The binder covers a largely hydrophobic stretch of β-sheet on the C2 domain of rgs-7, a regulator of G-protein signaling from Caenorhabditis elegans, along with a loop near the domain's C-terminus. It is a 70-residue minibinder whose first and last strands pair with target strands, backbone to backbone. All structures and binding effects described here are inferred by computation, not observed.

Target: KHKDIRGIIFLSMSLCGRRLTLNVQNAAYFCSAARPTSVCSYVSAVLCHRPSSQSSSSSRQYRQRPDECYRTRLVTNCNSPSFDESFYFTFSENCVRDLLIVTVYEMDSNNAEKKRILGCMTFPVSRILKKASQVVGDPF

Starting binder: MATVFQDIEKTGKNTAKLTNTYEIDGKEKTVEYELKKENDKKLKATTKDGKTFSQKYRPNLIPFIVEFFA

Predicted starting complex, target first:
């Protein structure tokens, strides 16, 4: 395998009906000798609706508001940040094409407009819903 | 960007196997972790390389350990 793991993010989820609780717990970033400095980072979680070109009064586009977009606080100069922040999403009845997108951003503390994606992870909502029906809560 | 699928399977009283499938540009990569419940507050995850990570045990939440790549 030639691709190096950039880091690991630790999440946890629970689902009650169509209400998802997402906890962004912590992360660990793997530095190389070429990149020894600690990063400033935050985690974004967004529920993305994939409509088929809805520019009219479709209510699905209006669901991209505060209860569908979250970010953690910024943790400065730490390659093992602890966020421990919980976010809440409500899936619509027609959510089969929706995606939960979790993005880890690196941010320059001297320039808030200079940010980079360390990693971006997509969780299909249909798979979250299917998994909850098969394994509820505690795997032990 | 990677699409993540995760399966979790109980393997013992306080142990489970977490299997992640990552889809990147149409190619799949599978990674396994051994999860161990250390106590009522702590999970440990072990990679194939023997590296361990700790995560808070939350009895009503499904843990996700998600690698991201360069």
């Amino acid at each position: 395998k030639h691709k190096d793991i950039r880091g690991i993010i630790f999440l946890s989820m629970s689902l009650c009906g169509r209400r998802l609780t997402l906890n962004v717990q912590n992360a660990a970033y793997f530095c190389s000798a070429a990149r020894p400095t600690s990063v400033c980072s935050y985690v974004s979680a967004v529920l993305c609706h994939r409509p088929s070109s809805q520019s009219s009064s479709s209510s699905r586009q209006y669901r991209q508001r505060p209860d569908e977009c979250y970010r953690t606080r910024l943790v400065t100069n730490c390659n093992s940040p602890s966020f421990d922040e919980s976010f809440y999403f409500t899936f619509s009845e027609n959510c089969v094409r929706d995606l939960l997108i979790v993005t880890v951003y690196e941010m320059d503390s001297n320039n808030a407009e200079k940010k980079r994606i360390l990693g971006c992870m997509t969780f299909p909502v249909s798979r979250i819903l299917k998994k909850a029906s098969q394994v509820v809560g505690d795997p032990f | 960007m990677a699409t993540v699928f995760q399966d979790i399977e109980k393997t013992g009283k306080n142990t489970a196997k977490l299997t992640n499938t990552y889809e990147i540009d149409g190619k799949e990569k599978t990674v396994e972790y051994e999860l161990k419940k250390e106590n009522d507050k702590k999970l440990k995850a072990t990679t194939k390389d023997g590296k361990t990570f700790s995560q808070k045990y939350r009895p009503n939440l499904i843990p996700f350990i998600v690698e991201f790549f360069a």

Each mutant is compared with the parent sequence, meaning the best design up to that point.

## Thr3Arg and Lys29Glu

Binder Thr3, in the first strand, rests on target Pro124, while Lys29, in the third, only grazes target Ile5. The double mutant underperforms in silico. Arg3 lies against target Thr122 instead, and Glu29 forms a salt bridge with target Lys3. Losing the proline contact may outweigh the new charge pair, but neither mutation is tested alone.

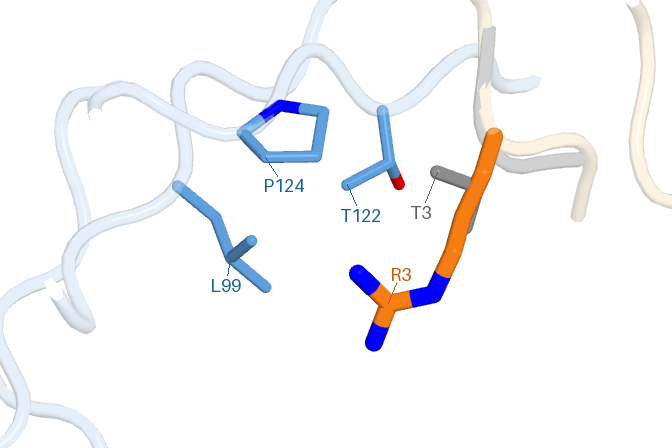
Thr3Arg near target Thr122 and Pro124, with the old side chain gray, the new one orange and target residues blue. The close-ups each come from a single predicted structure, whose polar contacts are dashed; only those that persist from model to model count as bonds in the text.

## Phe5Tyr

In the binder's first strand, Phe5 lies against target Pro124 and Arg127. Adding a hydroxyl is predicted to be harmless, though no gain. Tyrosine keeps both contacts, suggesting that the shared ring does the work. Phe5 stays.

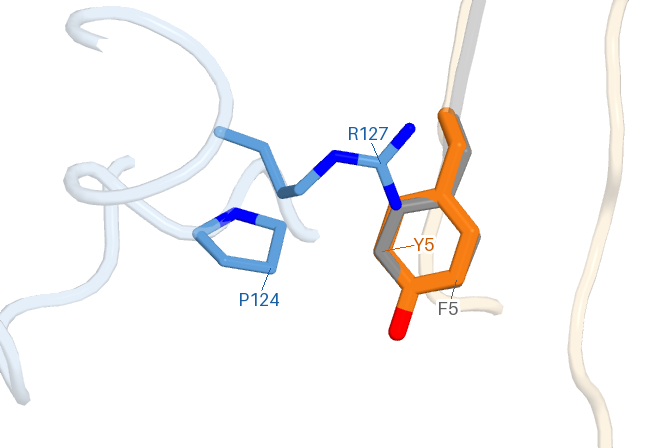
Phe5Tyr beside target Pro124 and Arg127.

## Asn60Gly

Asn60 sits in the loop before the binder's last strand, brushing target Met13, Ser14 and Gly137. With glycine here, the modelled interface improves. The Gly60 backbone hydrogen-bonds to target Asp138, and binder Lys10 reaches the backbone of target Pro139, although binder Gln6 loses its bond to target Lys131. Glycine's conformational freedom probably lets the loop turn toward Asp138. Gly60 joins the parent sequence.

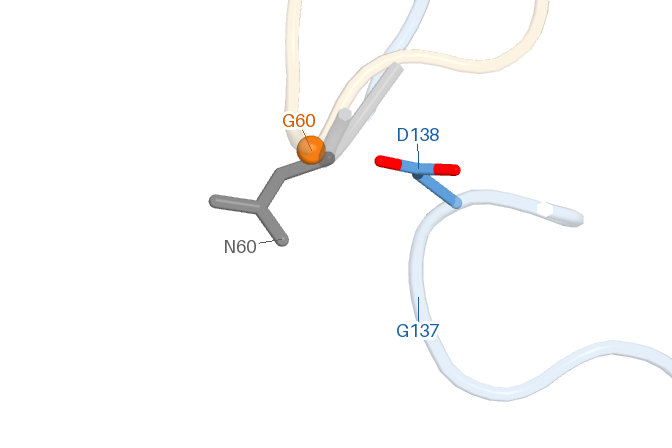
Asn60Gly with target Gly137 and Asp138.

## Val66Gln

Val66, in the binder's last strand, pairs its backbone with target Ile9 and sets its side chain against target Met121 and Phe123. The mutant falls far behind in the prediction, and no reliable binding pose emerges. A likely reason is that glutamine brings a polar amide into a greasy site, while also giving up valine's strong preference for strands.

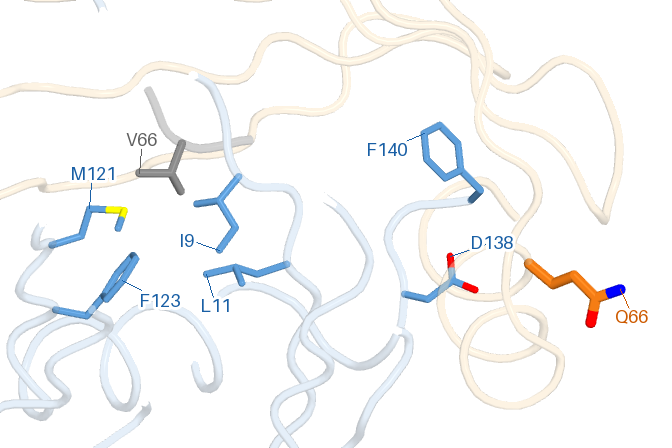
Val66Gln laid onto the parent's pose, near target Ile9, Met121 and Phe123.

## Leu35Glu

Leu35, in the third strand, is one of the binder residues surrounding target Phe140. The prediction is essentially level with the parent sequence. Glu35 still meets the ring, and binder Pro63 now does too. The site may be open enough for glutamate's methylenes to make contact while its charge stays in water. Leu35 is kept.

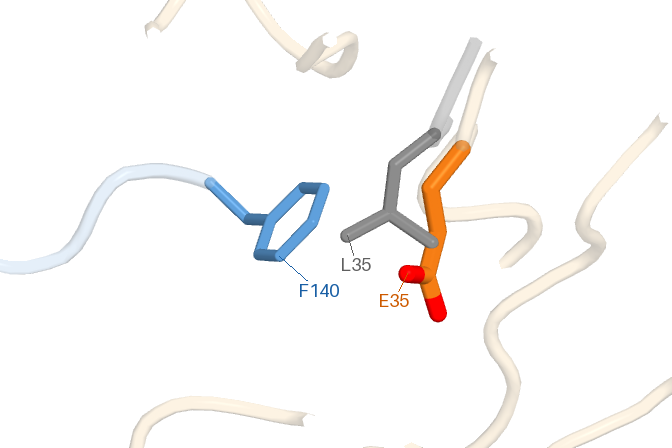
Leu35Glu next to target Phe140.

## Lys56Asn

Binder Lys56, in the fifth strand, makes a salt bridge with target Asp84 and a backbone hydrogen bond to target Gln25. The modelled interface deteriorates sharply. Asn56 keeps the backbone bond but, being short and neutral, cannot replace the salt bridge, which is the likely cost. The bonds from binder Lys10 and Gly60 to the target's C-terminal loop also disappear.

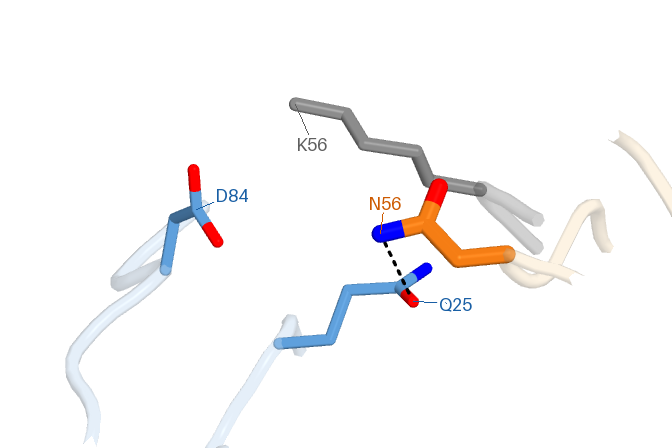
Lys56Asn with target Gln25 and Asp84.

## Gln55Glu

Gln55, also in the binder's fifth strand, leans on target Phe10 and hydrogen-bonds to the backbone of target Leu11. This mutant underperforms badly in silico. Glu55 still touches Phe10 but bonds to target Gln25 and Asn26 instead of Leu11. The new bonds probably cannot pay for partly burying a negative charge beside an aromatic ring.

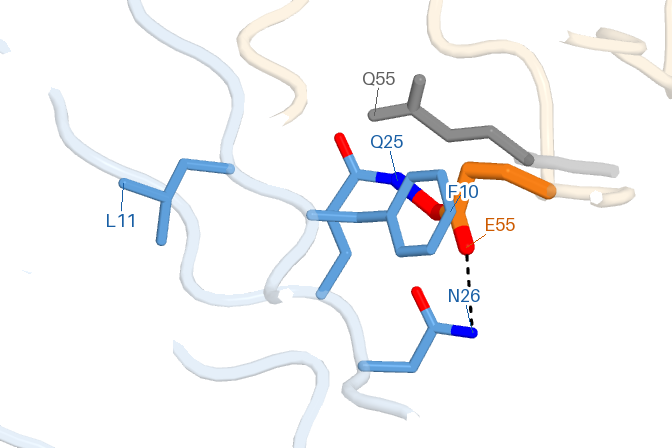
Gln55Glu among target Phe10, Leu11, Gln25 and Asn26.

## Val4Trp

Val4 ties the binder's first strand to target Thr122 through the backbone, with its side chain on target Met121 and Phe123. Tryptophan is predicted to be very harmful. It touches the same hydrophobic pair, but the backbone bonds from binder positions 2 and 4 are lost, as is the contact of binder Thr3 with target Pro124. The bulky ring seems to pry the strands apart.

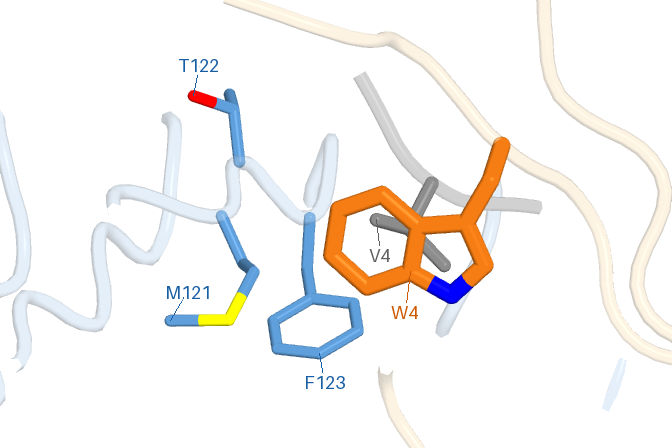
Val4Trp against target Met121, Thr122 and Phe123.

## Phe69Lys

Near the binder's C-terminus, Phe69 touches target Ile5. The mutant comes out neither ahead nor behind in the prediction. Lys69 retains that contact and adds target Asp4, so this position apparently has no need of a ring. The parent sequence keeps Phe69.

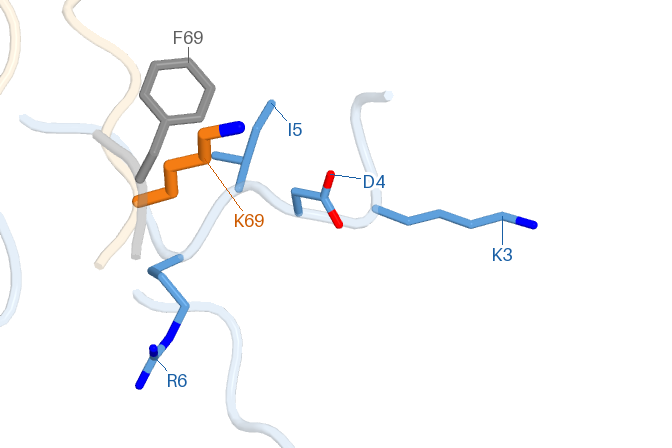
Phe69Lys beside target Asp4 and Ile5.

## Phe68Tyr

Phe68, in the binder's last strand, pairs its backbone with target Arg6 and Gly7. Its ring fills a pocket whose lining includes target Ile9, Tyr29, Val104, Leu118, Gly119 and Met121. The modelled interface deteriorates severely. Tyr68 loses Ile9, Val104 and Met121, along with the backbone bond to Arg6. The hydroxyl tolerated at binder position 5 probably finds neither room nor a partner in this nonpolar pocket.

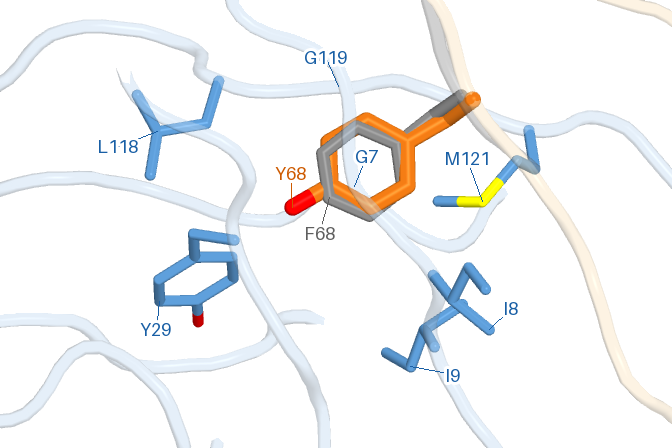
Phe68Tyr with target Gly7, Ile9, Tyr29, Leu118 and Met121.

## Lys29Gly and Pro59Ala

Both binder residues are peripheral: Lys29 skims target Ile5, and Pro59, in the loop before the last strand, skims target Asp138. Together the mutations are predicted to be strongly harmful. Gly29 has no lasting target contact and Ala59 stays marginal, so the contacts explain little. Glycine in a strand and the loss of a proline could each loosen the binder's fold, but their effects cannot be separated.

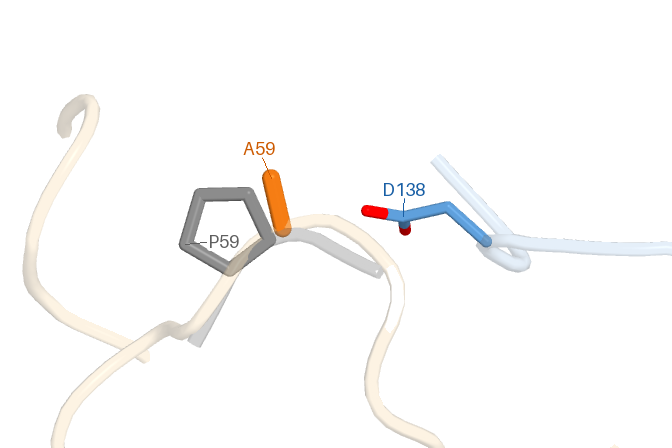
Pro59Ala near target Asp138.

## Ala16Gly

From the binder's second strand, Ala16 puts its methyl group against target Phe140. The mutant comes out behind in the prediction. Gly16 hardly reaches the ring, and more distant links go too, including the salt bridge from binder Lys56 to target Asp84. The methyl may both support Phe140 and keep the strand firm.

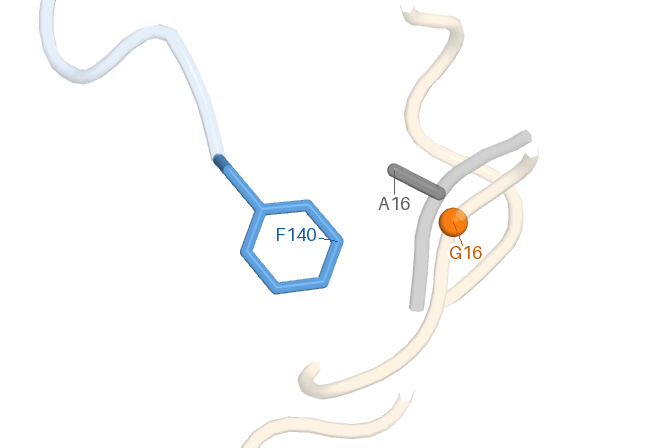
Ala16Gly next to target Phe140.

## Gln55Ser and Leu61Phe

Binder Gln55 touches target Phe10 and bonds to the target's Leu11 backbone, while loop residue Leu61 lies over target Ser12, Met13 and Ser14. The pair outperforms the parent sequence in silico. Phe61 extends its coverage to target Thr21 and Asn23, as binder Arg58 gives up Asn23. Ser55 keeps Phe10 and bonds to target Gln25 and Asn26, just as Glu55 does, which hints that glutamate's trouble is its charge or size. Either mutation could supply the gain, and both are carried forward.

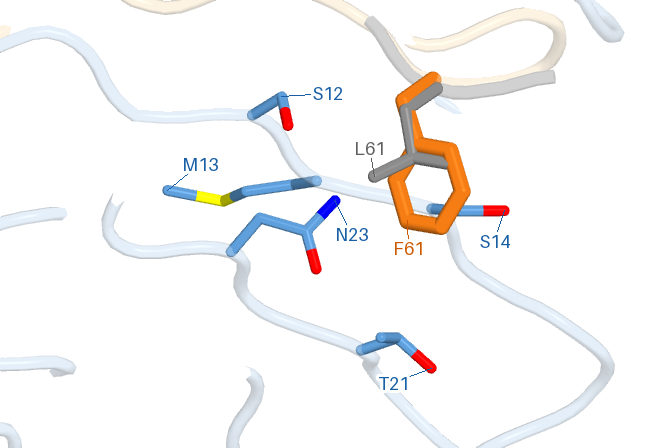
Leu61Phe over target Ser12, Met13, Ser14, Thr21 and Asn23.

## Tyr57Arg and Phe61Leu

Binder loop residue Tyr57 hydrogen-bonds to target Asp138 and lies against it and target Phe140, while Phe61 covers the patch just described. This mutant underperforms by a wide margin in silico. Arg57 forms a salt bridge with Asp138 but leaves Phe140, and Leu61 falls short of target Thr21 and Asn23. Binder Ile8 and Pro63 also lose target Pro139. Reduced aromatic packing is a plausible cause, though the blame cannot be divided between the mutations.

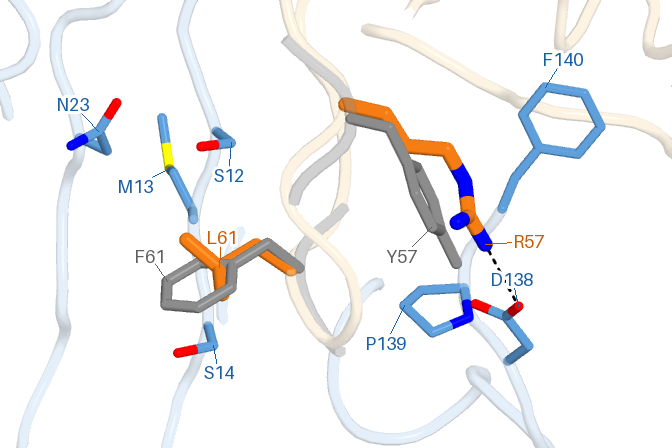
Phe61Leu and Tyr57Arg with target Ser12, Met13, Ser14, Asn23, Asp138 and Phe140.

## Leu18Val

Leu18, in the binder's second strand, makes no consistent contact with the target. The mutation is predicted to be helpful. Val18 does not reach the target either, but the bond from binder Gly60 to target Asp138 reappears, and binder Lys10 leaves target Phe140. The effect is presumably indirect, perhaps because β-branched valine steadies the sheet. Val18 enters the parent sequence.

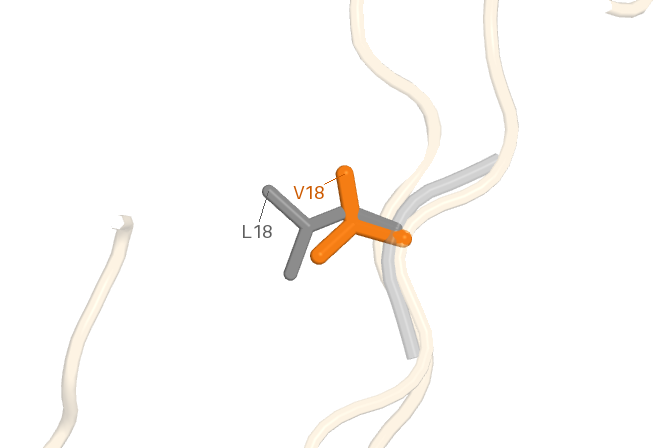
Leu18Val, with no target residue close enough to be drawn.

## Ala70Phe

The binder's C-terminal Ala70 has only glancing contact with target Lys3, Arg6, Leu118 and Gly119. The modelled interface is about as good as before. Phe70 merely brushes target Asp4, so the larger side chain seems to find no pocket. Ala70 remains.

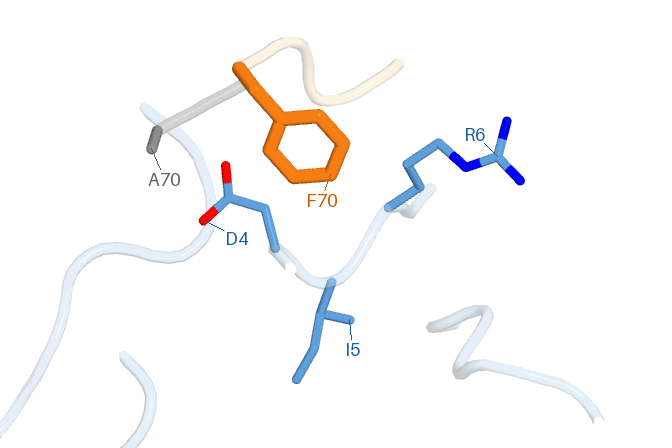
Ala70Phe near target Asp4, Ile5 and Arg6, with the old binder laid onto the new pose.

## Phe61Tyr

Binder Phe61 spans target Ser12, Met13, Ser14, Thr21 and Asn23. Tyrosine is predicted to be harmless, with no clear benefit. It covers the same residues, and this fairly polar patch probably accommodates a hydroxyl easily. Phe61 is retained.

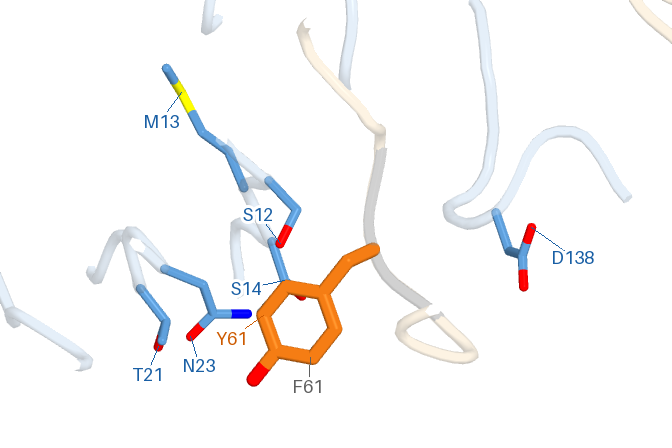
Phe61Tyr over target Ser12, Met13, Ser14, Thr21 and Asn23.

## What this target asks of a binder

The best design carries Leu18Val, Gln55Ser, Asn60Gly and Leu61Phe. It comes out far ahead of the starting binder in the prediction, with a confidently modelled interface.

Final binder: MATVFQDIEKTGKNTAKVTNTYEIDGKEKTVEYELKKENDKKLKATTKDGKTFSSKYRPGFIPFIVEFFA

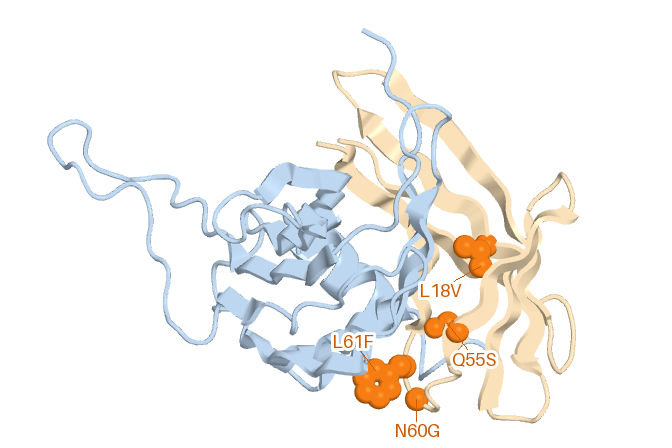
The final complex, with the target pale blue, the binder pale orange and the side chains that differ from the start as orange spheres.

The predictions favor keeping the binder's first and last strands paired with the target, anchored by nonpolar side chains that fit closely. That means valine at binder positions 4 and 66, against target Met121 and Phe123, and phenylalanine at 68, in the pocket by target Val104. Extra bulk at 4, a polar amide at 66 and even a hydroxyl at 68 are all heavily disfavored.

Along the binder's fifth strand and the following loop, they favor lysine at 56 for target Asp84, glycine at 60 for a backbone bond to target Asp138, and a neutral polar residue over glutamate at 55. Phenylalanine and tyrosine serve equally at 61, though the evidence for a ring there, like that for Ser55 and Tyr57, comes from paired mutations.

Binder positions 5, 35, 69 and 70 accept the substitutions tried without a predicted gain. The fold behind the interface also seems to matter: the predictions prefer valine at 18 and alanine at 16, and both mutants that put glycine in a strand fall behind. Finally, a new salt bridge is a poor reason to surrender packing, since both mutants that make this trade underperform in silico.